# Residue replacements in an antibody Fv designed against an HTH iclR-type domain-containing protein

The target was an HTH iclR-type domain-containing protein from the TACK group.

Target sequence: MLIFRFFDMSDEAKIVEILKQNPAGLGTMQIVKLSGLKRAQVSRILEELVSKGVVVKKTKGCRVTYVVKE

Starting Fv, numbered sequentially along each chain: VH: EVQLVQSGGGLVKPGGSLRLSCAASGIHIFLYKMSWVRQAPGKGLEWVSVISSSGSTYYADSVKGRFTISRDNSKNTLYLQMNSLRAEDTAVYYCARDPSPASINIILAYWGQGTLVTVSS VL: DIQMTQSPSSLSASVGDRVTITCRASQSISNLLNWYQQKPGKAPKLLIYAASNLQSGVPSRFSGSGSETEFTLTISSLHPDDFATYYCQQLDESARVTFGQGTKVEIK

Predicted structure:
Amino acid sequence: MLIFRFFDMSDEAKIVEILKQNPAGLGTMQIVKLSGLKRAQVSRILEELVSKGVVVKKTKGCRVTYVVKE
Amino acid sequence: EVQLVQSGGGLVKPGGSLRLSCAASGIHIFLYKMSWVRQAPGKGLEWVSVISSSGSTYYADSVKGRFTISRDNSKNTLYLQMNSLRAEDTAVYYCARDPSPASINIILAYWGQGTLVTVSS
Amino acid sequence: DIQMTQSPSSLSASVGDRVTITCRASQSISNLLNWYQQKPGKAPKLLIYAASNLQSGVPSRFSGSGSETEFTLTISSLHPDDFATYYCQQLDESARVTFGQGTKVEIK
């Protein structure tokens, strides 16, 4: 049986894929749990993705969530 | 919506160099696998190279050591640097995007329009 | 290296015919095989991915089947728009991509 290699994903690509599978949006700690990345890494990447227009930060009351920009 | 617009082809003598460009719109290429595929006149498709979202690169044996795939994420542009060109490198070169960064397959769902490279004395 | 053998290399058919194209791998490739259509002067167009999944926007007369070493692309009823060259494509364990040599489908 052949074992095919997965292509390396960047941490940015991992977070975007998690958000695509959760279109209603996720908070930072949900993304930390699902990605297995450290909180500092997740926060830095989300900031970058928002600045690049890949992800939109939504604030409703005290809740902050992130969604992929369509 | 997703567009891949290619440039940089032309006529070059054997031993020369060219750099091909593939400018993307509607997507951010740093999130996805990107490939180069070529087709010699009247022949079938031949895969050339792929770059992953993490920046790992892979090459066909026929071009290894001569061609370099790269990208500029700020310009959303994929490149193929072709050095030590040979007559057998004459082909239409396509860039292509794989929509699934986590896939163990290479699935070329979006293609540029193609750029002709002619290597001739 | 995994060898890909596509058959036939060409065929002639009439509108309405059922067309079958086969791709064989020298080793098992699970379901990691894709099908493309290419018309002269145009970039290839993805039809089927992972052996049997129809790409969005592709007519349902196209279907794919097979696994491991033998894969089939079927056009259930040929349309004028379907006269083209068809390629299968696989990925080996070393991230090397191989296309079949192509099958040209021509009007009879």
């Amino acid at each position: 049986m052949l074992i095919f290699r997965f292509f390396d994903m960047s941490d940015e690509a991992k977070i975007v894929e998690i958000l695509k599978q959760n279109p209603a949006g996720l908070g930072t700690m949900q993304i930390v749990k699902l990605s297995g990345l450290k909180r500092a890494q997740v926060s830095r990447i989300l900031e970058e993705l928002v600045s690049k227009g890949v992800v939109v930060k939504k604030t409703k009351g005290c809740r902050v969530t992130y969604v992929v920009k369509e | 919506e997703v567009q891949l617009v290619q440039s940089g082809g032309g006529l070059v003598k054997p031993g020369g160099s060219l750099r091909l460009s593939c400018a993307a719109s509607g997507i951010h290429i740093f999130l996805y696998k990107m490939s180069w595929v070529r087709q010699a006149p009247g022949k079938g498709l031949e895969w050339v190279s792929v770059i992953s979202s993490s920046g790992s690169t892979y090459y066909a044996d026929s071009v290894k050591g001569r061609f370099t795939i790269s990208r500029d994420n700020s310009k959303n542009t994929l490149y193929l640097q072709m050095n030590s060109l040979r007559a057998e490198d004459t082909a239409v070169y396509y860039c292509a995007r794989d929509p699934s960064p986590a896939s163990i397959n290479i699935i070329l769902a979006y293609w540029g329009q193609g750029t002709l490279v002619t290597v001739s004395s | 290296d995994i060898q890909m053998t596509q058959s036939p290399s060409s065929l002639s058919a009439s509108v309405g015919d059922r067309v079958t194209i086969t791709c064989r791998a020298s080793q098992s490739i699970s379901n990691l095989l894709n099908w493309y259509q290419q018309k002269p002067g145009k970039a290839p167009k993805l039809l089927i991915y992972a052996a049997s999944n129809l790409q969005s926007g592709v007519p349902s007369r196209f279907s794919g089947s097979g696994s491991e070493t033998e894969f089939t692309l079927t056009i259930s009823s040929l349309h004028p728009d379907d006269f083209a060259t068809y390629y299968c494509q696989q990925l080996d364990e070393s991230a090397r991509v191989t296309f079949g040599q192509g099958t040209k489908v021509e009007i009879k």

All structures and effects on binding described here were computed predictions, not laboratory measurements.

Trial 1. Heavy-chain p.Ala102Ser changed a CDR-H3 residue that grazed target Met9. Under this replacement, the interface was predicted to become stronger, and Ser102 was carried forward. The serine made only marginal contact, with target Phe7. A small hydroxyl group may have suited the loop, but the contacts did not explain the gain.

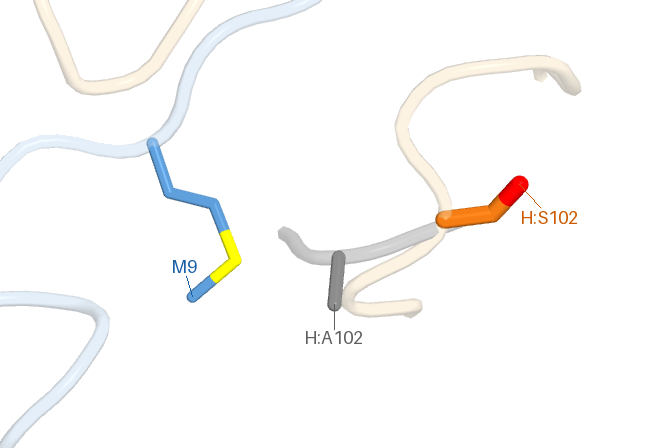
Heavy-chain p.Ala102Ser with target Met9, showing the old side chain in gray, the new one in orange and the target in blue. Here and below, any dashes link polar atoms that lie close in one sampled model; the discussion ignores those that don't recur across predictions.

Trial 2. Light-chain p.Ser94Thr altered a CDR-L3 residue that brushed target Phe6. The replacement was predicted to matter little for binding, and Ser94 was retained. Threonine touched Phe6 just as lightly, so its extra methyl group apparently found little to pack against.

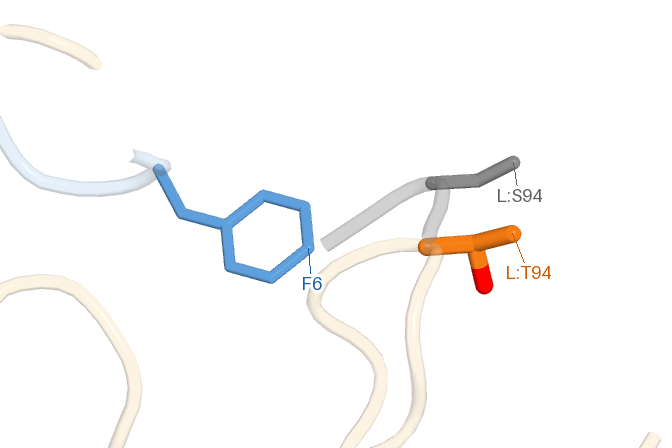
Light-chain p.Ser94Thr with target Phe6.

Trial 3. Heavy-chain p.Lys33Pro removed a CDR-H1 side chain that lay against target Phe7. Relative to the best design so far, the predicted outcome was a loss, and Lys33 was kept. Proline made no consistent target contact. Heavy-chain Ser103 also lost its backbone hydrogen bonds with target Phe6 and Phe7, and heavy-chain Ile104 left target Ile3. Proline was probably too short to reach Phe7, and its rigid ring may have disturbed the neighbouring loops.

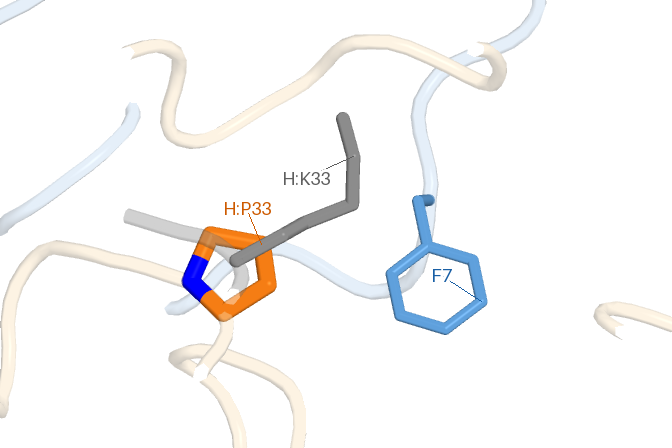
Heavy-chain p.Lys33Pro with target Phe7.

Trial 4. Heavy-chain p.Ile104Thr changed a CDR-H3 residue that rested on target Ile3, Phe4 and Arg5. In this binder, the replacement boosted predicted binding and was adopted. Threonine kept Ile3 and Arg5 but released Phe4, while heavy-chain Val50 gained contact with target Phe7. The smaller, more polar side chain may have let the target's N-terminal loop settle differently in this particular background.

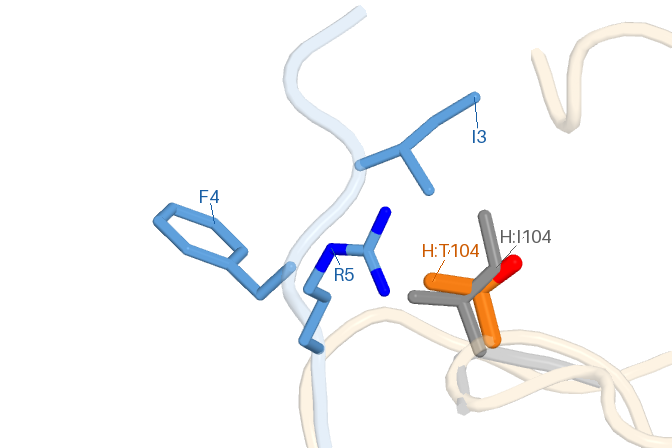
Heavy-chain p.Ile104Thr with target Ile3, Phe4 and Arg5.

Trial 5. Heavy-chain p.Tyr58His exchanged a CDR-H2 residue that hydrogen-bonded to the backbone of target Phe6 and packed against target Phe7. The predicted consequence was essentially preserved binding, and Tyr58 stayed. Histidine reproduced both contacts, suggesting that either aromatic ring with a polar group could serve here.

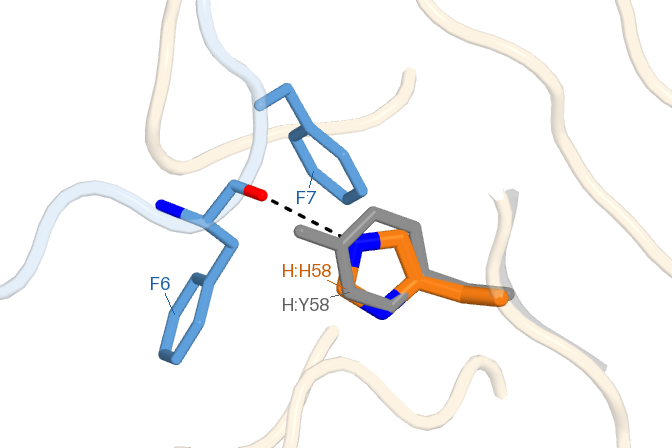
Heavy-chain p.Tyr58His with target Phe6 and Phe7.

Trial 6. Heavy-chain p.Leu31Gln altered a CDR-H1 residue seated against target Glu12, Ala13, Val16 and Val54. Under this replacement, the interface was predicted to become much weaker, and Leu31 was retained. The variant could not be placed on the target with confidence. A polar amide was probably a poor match for the largely nonpolar patch that leucine had covered.

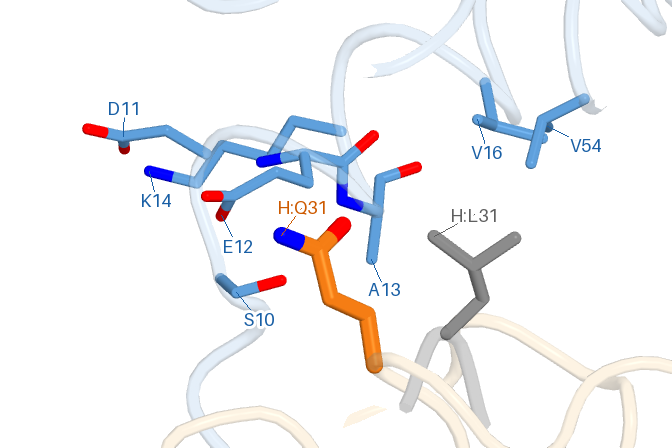
Heavy-chain p.Leu31Gln, overlaid on the earlier pose, with target residues including Glu12, Ala13, Val16 and Val54.

Trial 7. Heavy-chain p.Leu31Trp/p.Tyr32Gln was combined with light-chain p.Ala95Tyr. Leu31 occupied the same patch, Tyr32 hydrogen-bonded to target Lys20, and Ala95 in CDR-L3 contacted target Phe6 and Phe7. The set was predicted to be a large loss for binding and was discarded. No reliable binding arrangement emerged. The bulky rings at 31 and 95 may have crowded the interface, and the Lys20 bond may have been forfeited, but no single replacement could be blamed.

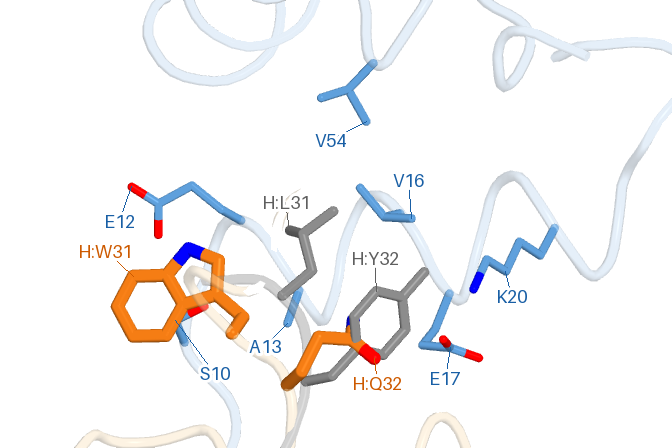
Heavy-chain p.Leu31Trp/p.Tyr32Gln, overlaid on the earlier pose, with target residues including Glu12, Ala13, Val16, Lys20 and Val54.

Trial 8. Heavy-chain p.Ser102Asp changed the CDR-H3 serine that lightly touched target Phe7. Against the best design so far, the predicted outcome was a loss, and Ser102 remained. Aspartate had no persistent target contact. Since serine had also outperformed alanine, the position seemed to favor a small, neutral, polar group, perhaps because an unpaired charge is costly near an interface.

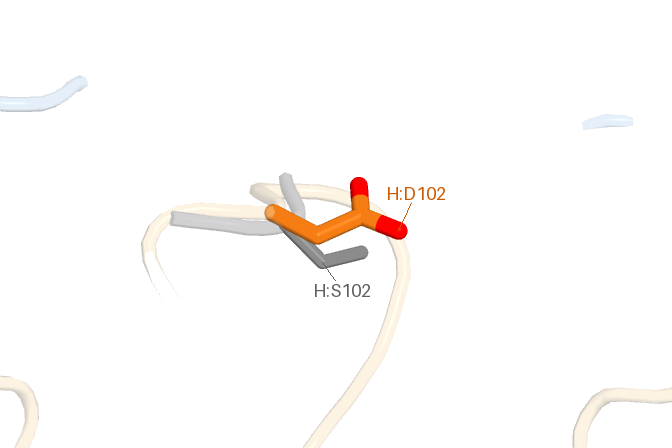
Heavy-chain p.Ser102Asp, with no target residue near enough to be drawn.

Trial 9. Heavy-chain p.His28Trp enlarged a CDR-H1 residue that contacted target Val54. In this binder, the replacement increased predicted binding and was carried forward. Tryptophan lay against target Lys52 and hydrogen-bonded to its backbone. Three heavy-chain contacts were lost: Phe30 with target Leu49, Leu31 with target Ala13, and the Tyr32 bond to target Lys20. The indole, offering both a broad face and an NH donor at the end of the target helix, presumably outweighed these losses.

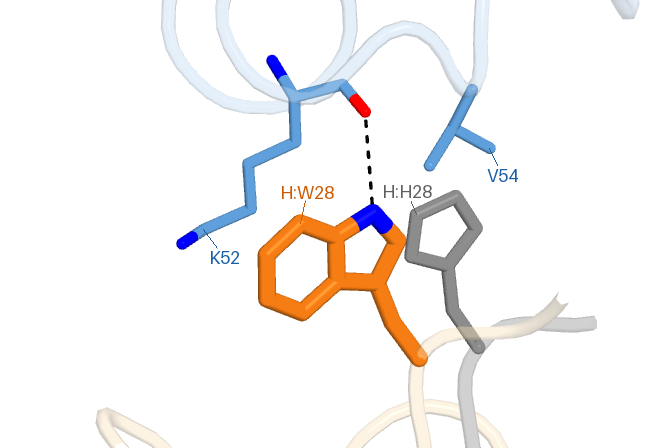
Heavy-chain p.His28Trp with target Lys52 and Val54.

Trial 10. Light-chain p.Asp92Ser removed a charge from a CDR-L3 position that skimmed target Phe6. The predicted consequence was roughly unchanged binding, and Asp92 was kept. Serine was equally peripheral, which probably explained the indifference, although light-chain Ser28 lost contact with target Met1.

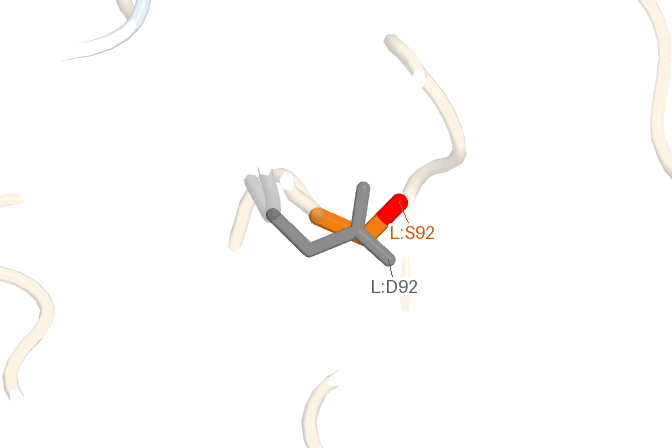
Light-chain p.Asp92Ser, with no target residue within drawing distance.

Trial 11. Heavy-chain p.Lys33Leu/p.Pro101Val/p.Ser103His changed one CDR-H1 and two CDR-H3 residues. Lys33 lay against target Phe7, and Pro101 against target Met9 and Glu17. Ser103 contacted target Arg5 and formed backbone hydrogen bonds with target Phe6 and Phe7. Under these replacements, the interface was predicted to become stronger, and all three were adopted. On the target, Leu33 now met Phe7, Val101 met Val16 and Glu17, and His103 met Phe7 and Met9. Heavy-chain Phe30 and Leu31 regained target Leu49 and Ala13, respectively, and heavy-chain Ser53 added a hydrogen bond to target Ser10. Lost were the heavy-chain Tyr58 bond to target Phe6, heavy-chain Thr104 packing with target Ile3, and light-chain Ser28 packing with target Met1. Better nonpolar packing was a plausible cause, but this trial could not apportion the credit.

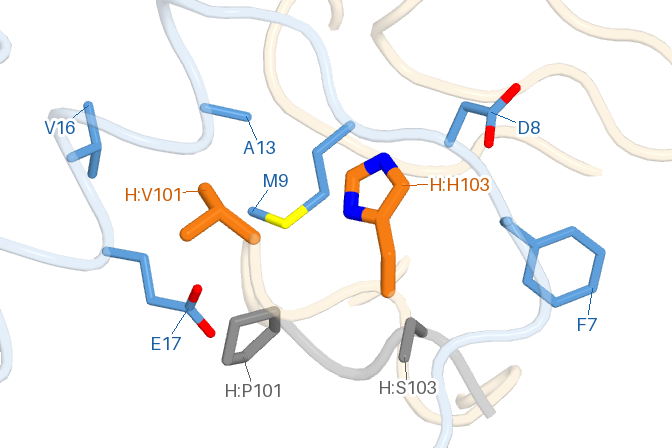
Heavy-chain p.Pro101Val/p.Ser103His, with the old binder overlaid on the new pose, beside target Phe7, Asp8, Met9, Ala13, Val16 and Glu17.

Trial 12. Heavy-chain p.Leu33Lys restored the original residue where leucine packed against target Phe7. The reversal was predicted to be a large loss for binding, and Leu33 was retained. Lysine still reached Phe7. Heavy-chain Tyr58 and His103 gained hydrogen bonds to the target Phe6 backbone, and heavy-chain Val101 shifted from target Val16 to Met9. However, heavy-chain Ser53 and Ser102 lost hydrogen bonds to target Ser10 and Arg5, respectively. This isolated Leu33 as important in this background, probably because it covered Phe7 without burying a charge.

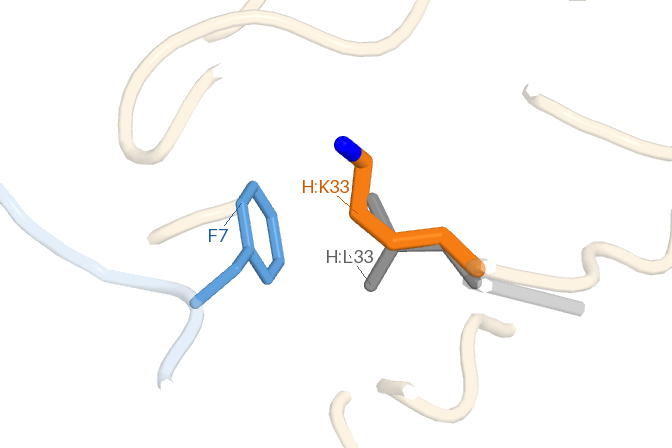
Heavy-chain p.Leu33Lys with target Phe7.

Trial 13. Heavy-chain p.Ser53His enlarged a CDR-H2 residue that hydrogen-bonded to both the backbone and the side chain of target Ser10. Compared with the best design so far, the predicted outcome was a large loss, and Ser53 stayed. The modelled complex had no dependable orientation. An imidazole ring probably could not fit where the small hydroxyl had made its close bonds.

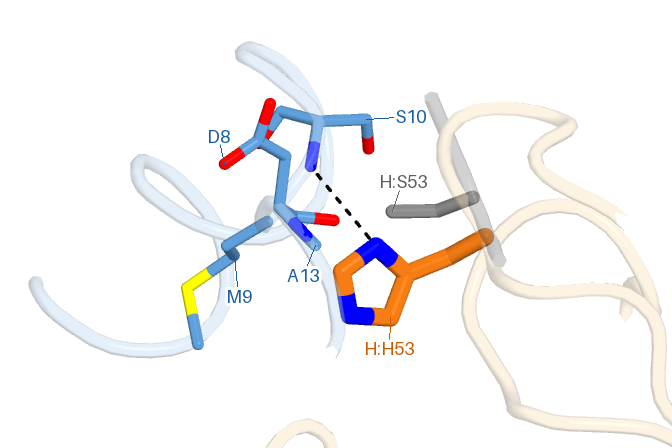
Heavy-chain p.Ser53His with target Asp8, Met9, Ser10 and Ala13.

Trial 14. Heavy-chain p.Thr104Ile reverted a CDR-H3 residue that now rested only on target Arg5. In this binder, the replacement did not appreciably alter predicted binding, and Thr104 was kept. Isoleucine contacted target Ile3 as well as Arg5. The advantage of threonine in trial 4 therefore seemed to depend on surrounding residues, several of which had since changed.

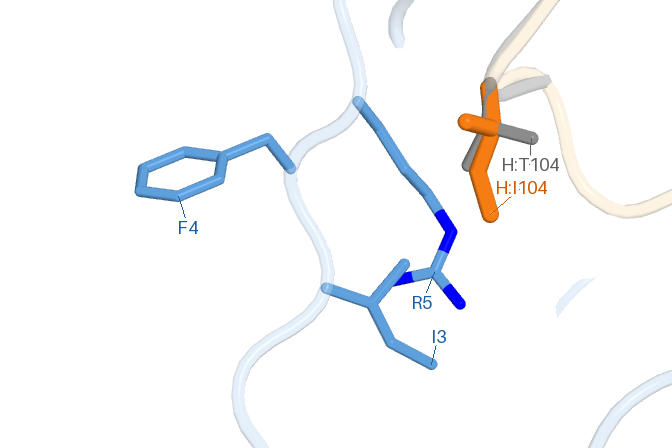
Heavy-chain p.Thr104Ile with target Ile3, Phe4 and Arg5.

Trial 15. Light-chain p.Asp92Ser was tested in the newer background, where aspartate still only grazed target Phe6. The predicted consequence was again preserved binding, and Asp92 remained. Serine also grazed Phe6, while packing against that ring passed from light-chain Ala95 to light-chain Glu93. The charge at 92 appeared to be dispensable.

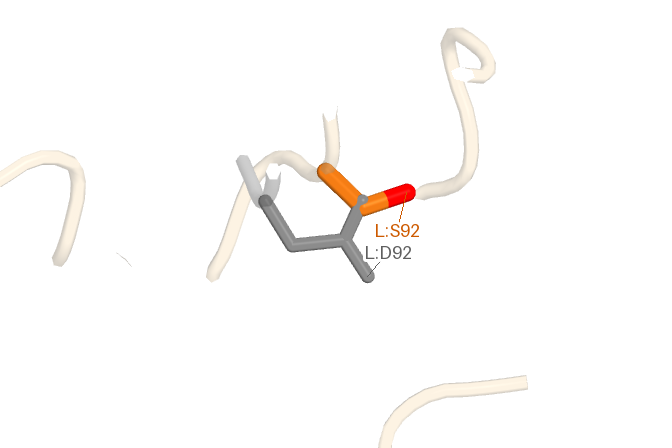
Light-chain p.Asp92Ser, with no target residue close enough to appear.

The best design overall came from trial 11 and carried heavy-chain p.His28Trp/p.Lys33Leu/p.Pro101Val/p.Ala102Ser/p.Ser103His/p.Ile104Thr, with the light chain unchanged. It was predicted to bind far better than the starting design, through a confidently modelled interface.

Final Fv: VH: EVQLVQSGGGLVKPGGSLRLSCAASGIWIFLYLMSWVRQAPGKGLEWVSVISSSGSTYYADSVKGRFTISRDNSKNTLYLQMNSLRAEDTAVYYCARDPSVSHTNIILAYWGQGTLVTVSS VL: DIQMTQSPSSLSASVGDRVTITCRASQSISNLLNWYQQKPGKAPKLLIYAASNLQSGVPSRFSGSGSETEFTLTISSLHPDDFATYYCQQLDESARVTFGQGTKVEIK

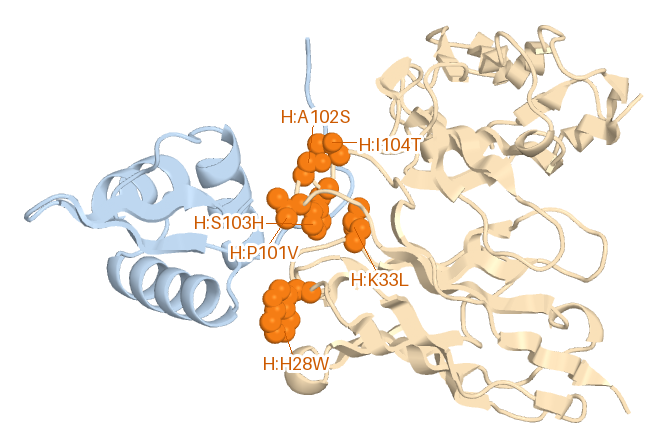
The whole final complex, with the target in pale blue, the binder in pale orange and the side chains that differ from the start as orange spheres.

The predictions favored a binder that enclosed the target's N-terminal loop with uncharged, mostly nonpolar side chains. Target Phe7 was surrounded by heavy-chain Leu33, Val50, Tyr58, His103 and Ile106 and light-chain Leu91, while target Phe6 met light-chain Leu32, Leu91 and Ala95. Along target Asp8 and Ser10, small hydroxyl-bearing residues at heavy-chain 52, 53, 54 and 56 supplied hydrogen bonds. A small neutral residue was preferred at heavy-chain 102, where the serine backbone bonded to target Arg5.

On the target's helices, the predictions favored leucine at heavy-chain 31 against Glu12, Ala13 and Val16, and tryptophan at heavy-chain 28 against Lys52, with heavy-chain Phe30 and Val101 extending the packing. They disfavored lysine or proline at heavy-chain 33, glutamine at 31, histidine at 53 and aspartate at 102, as well as the combined replacements of trial 7. Heavy-chain 58, light-chain 92 and 94 and, in the final background, heavy-chain 104 tolerated the alternatives tried.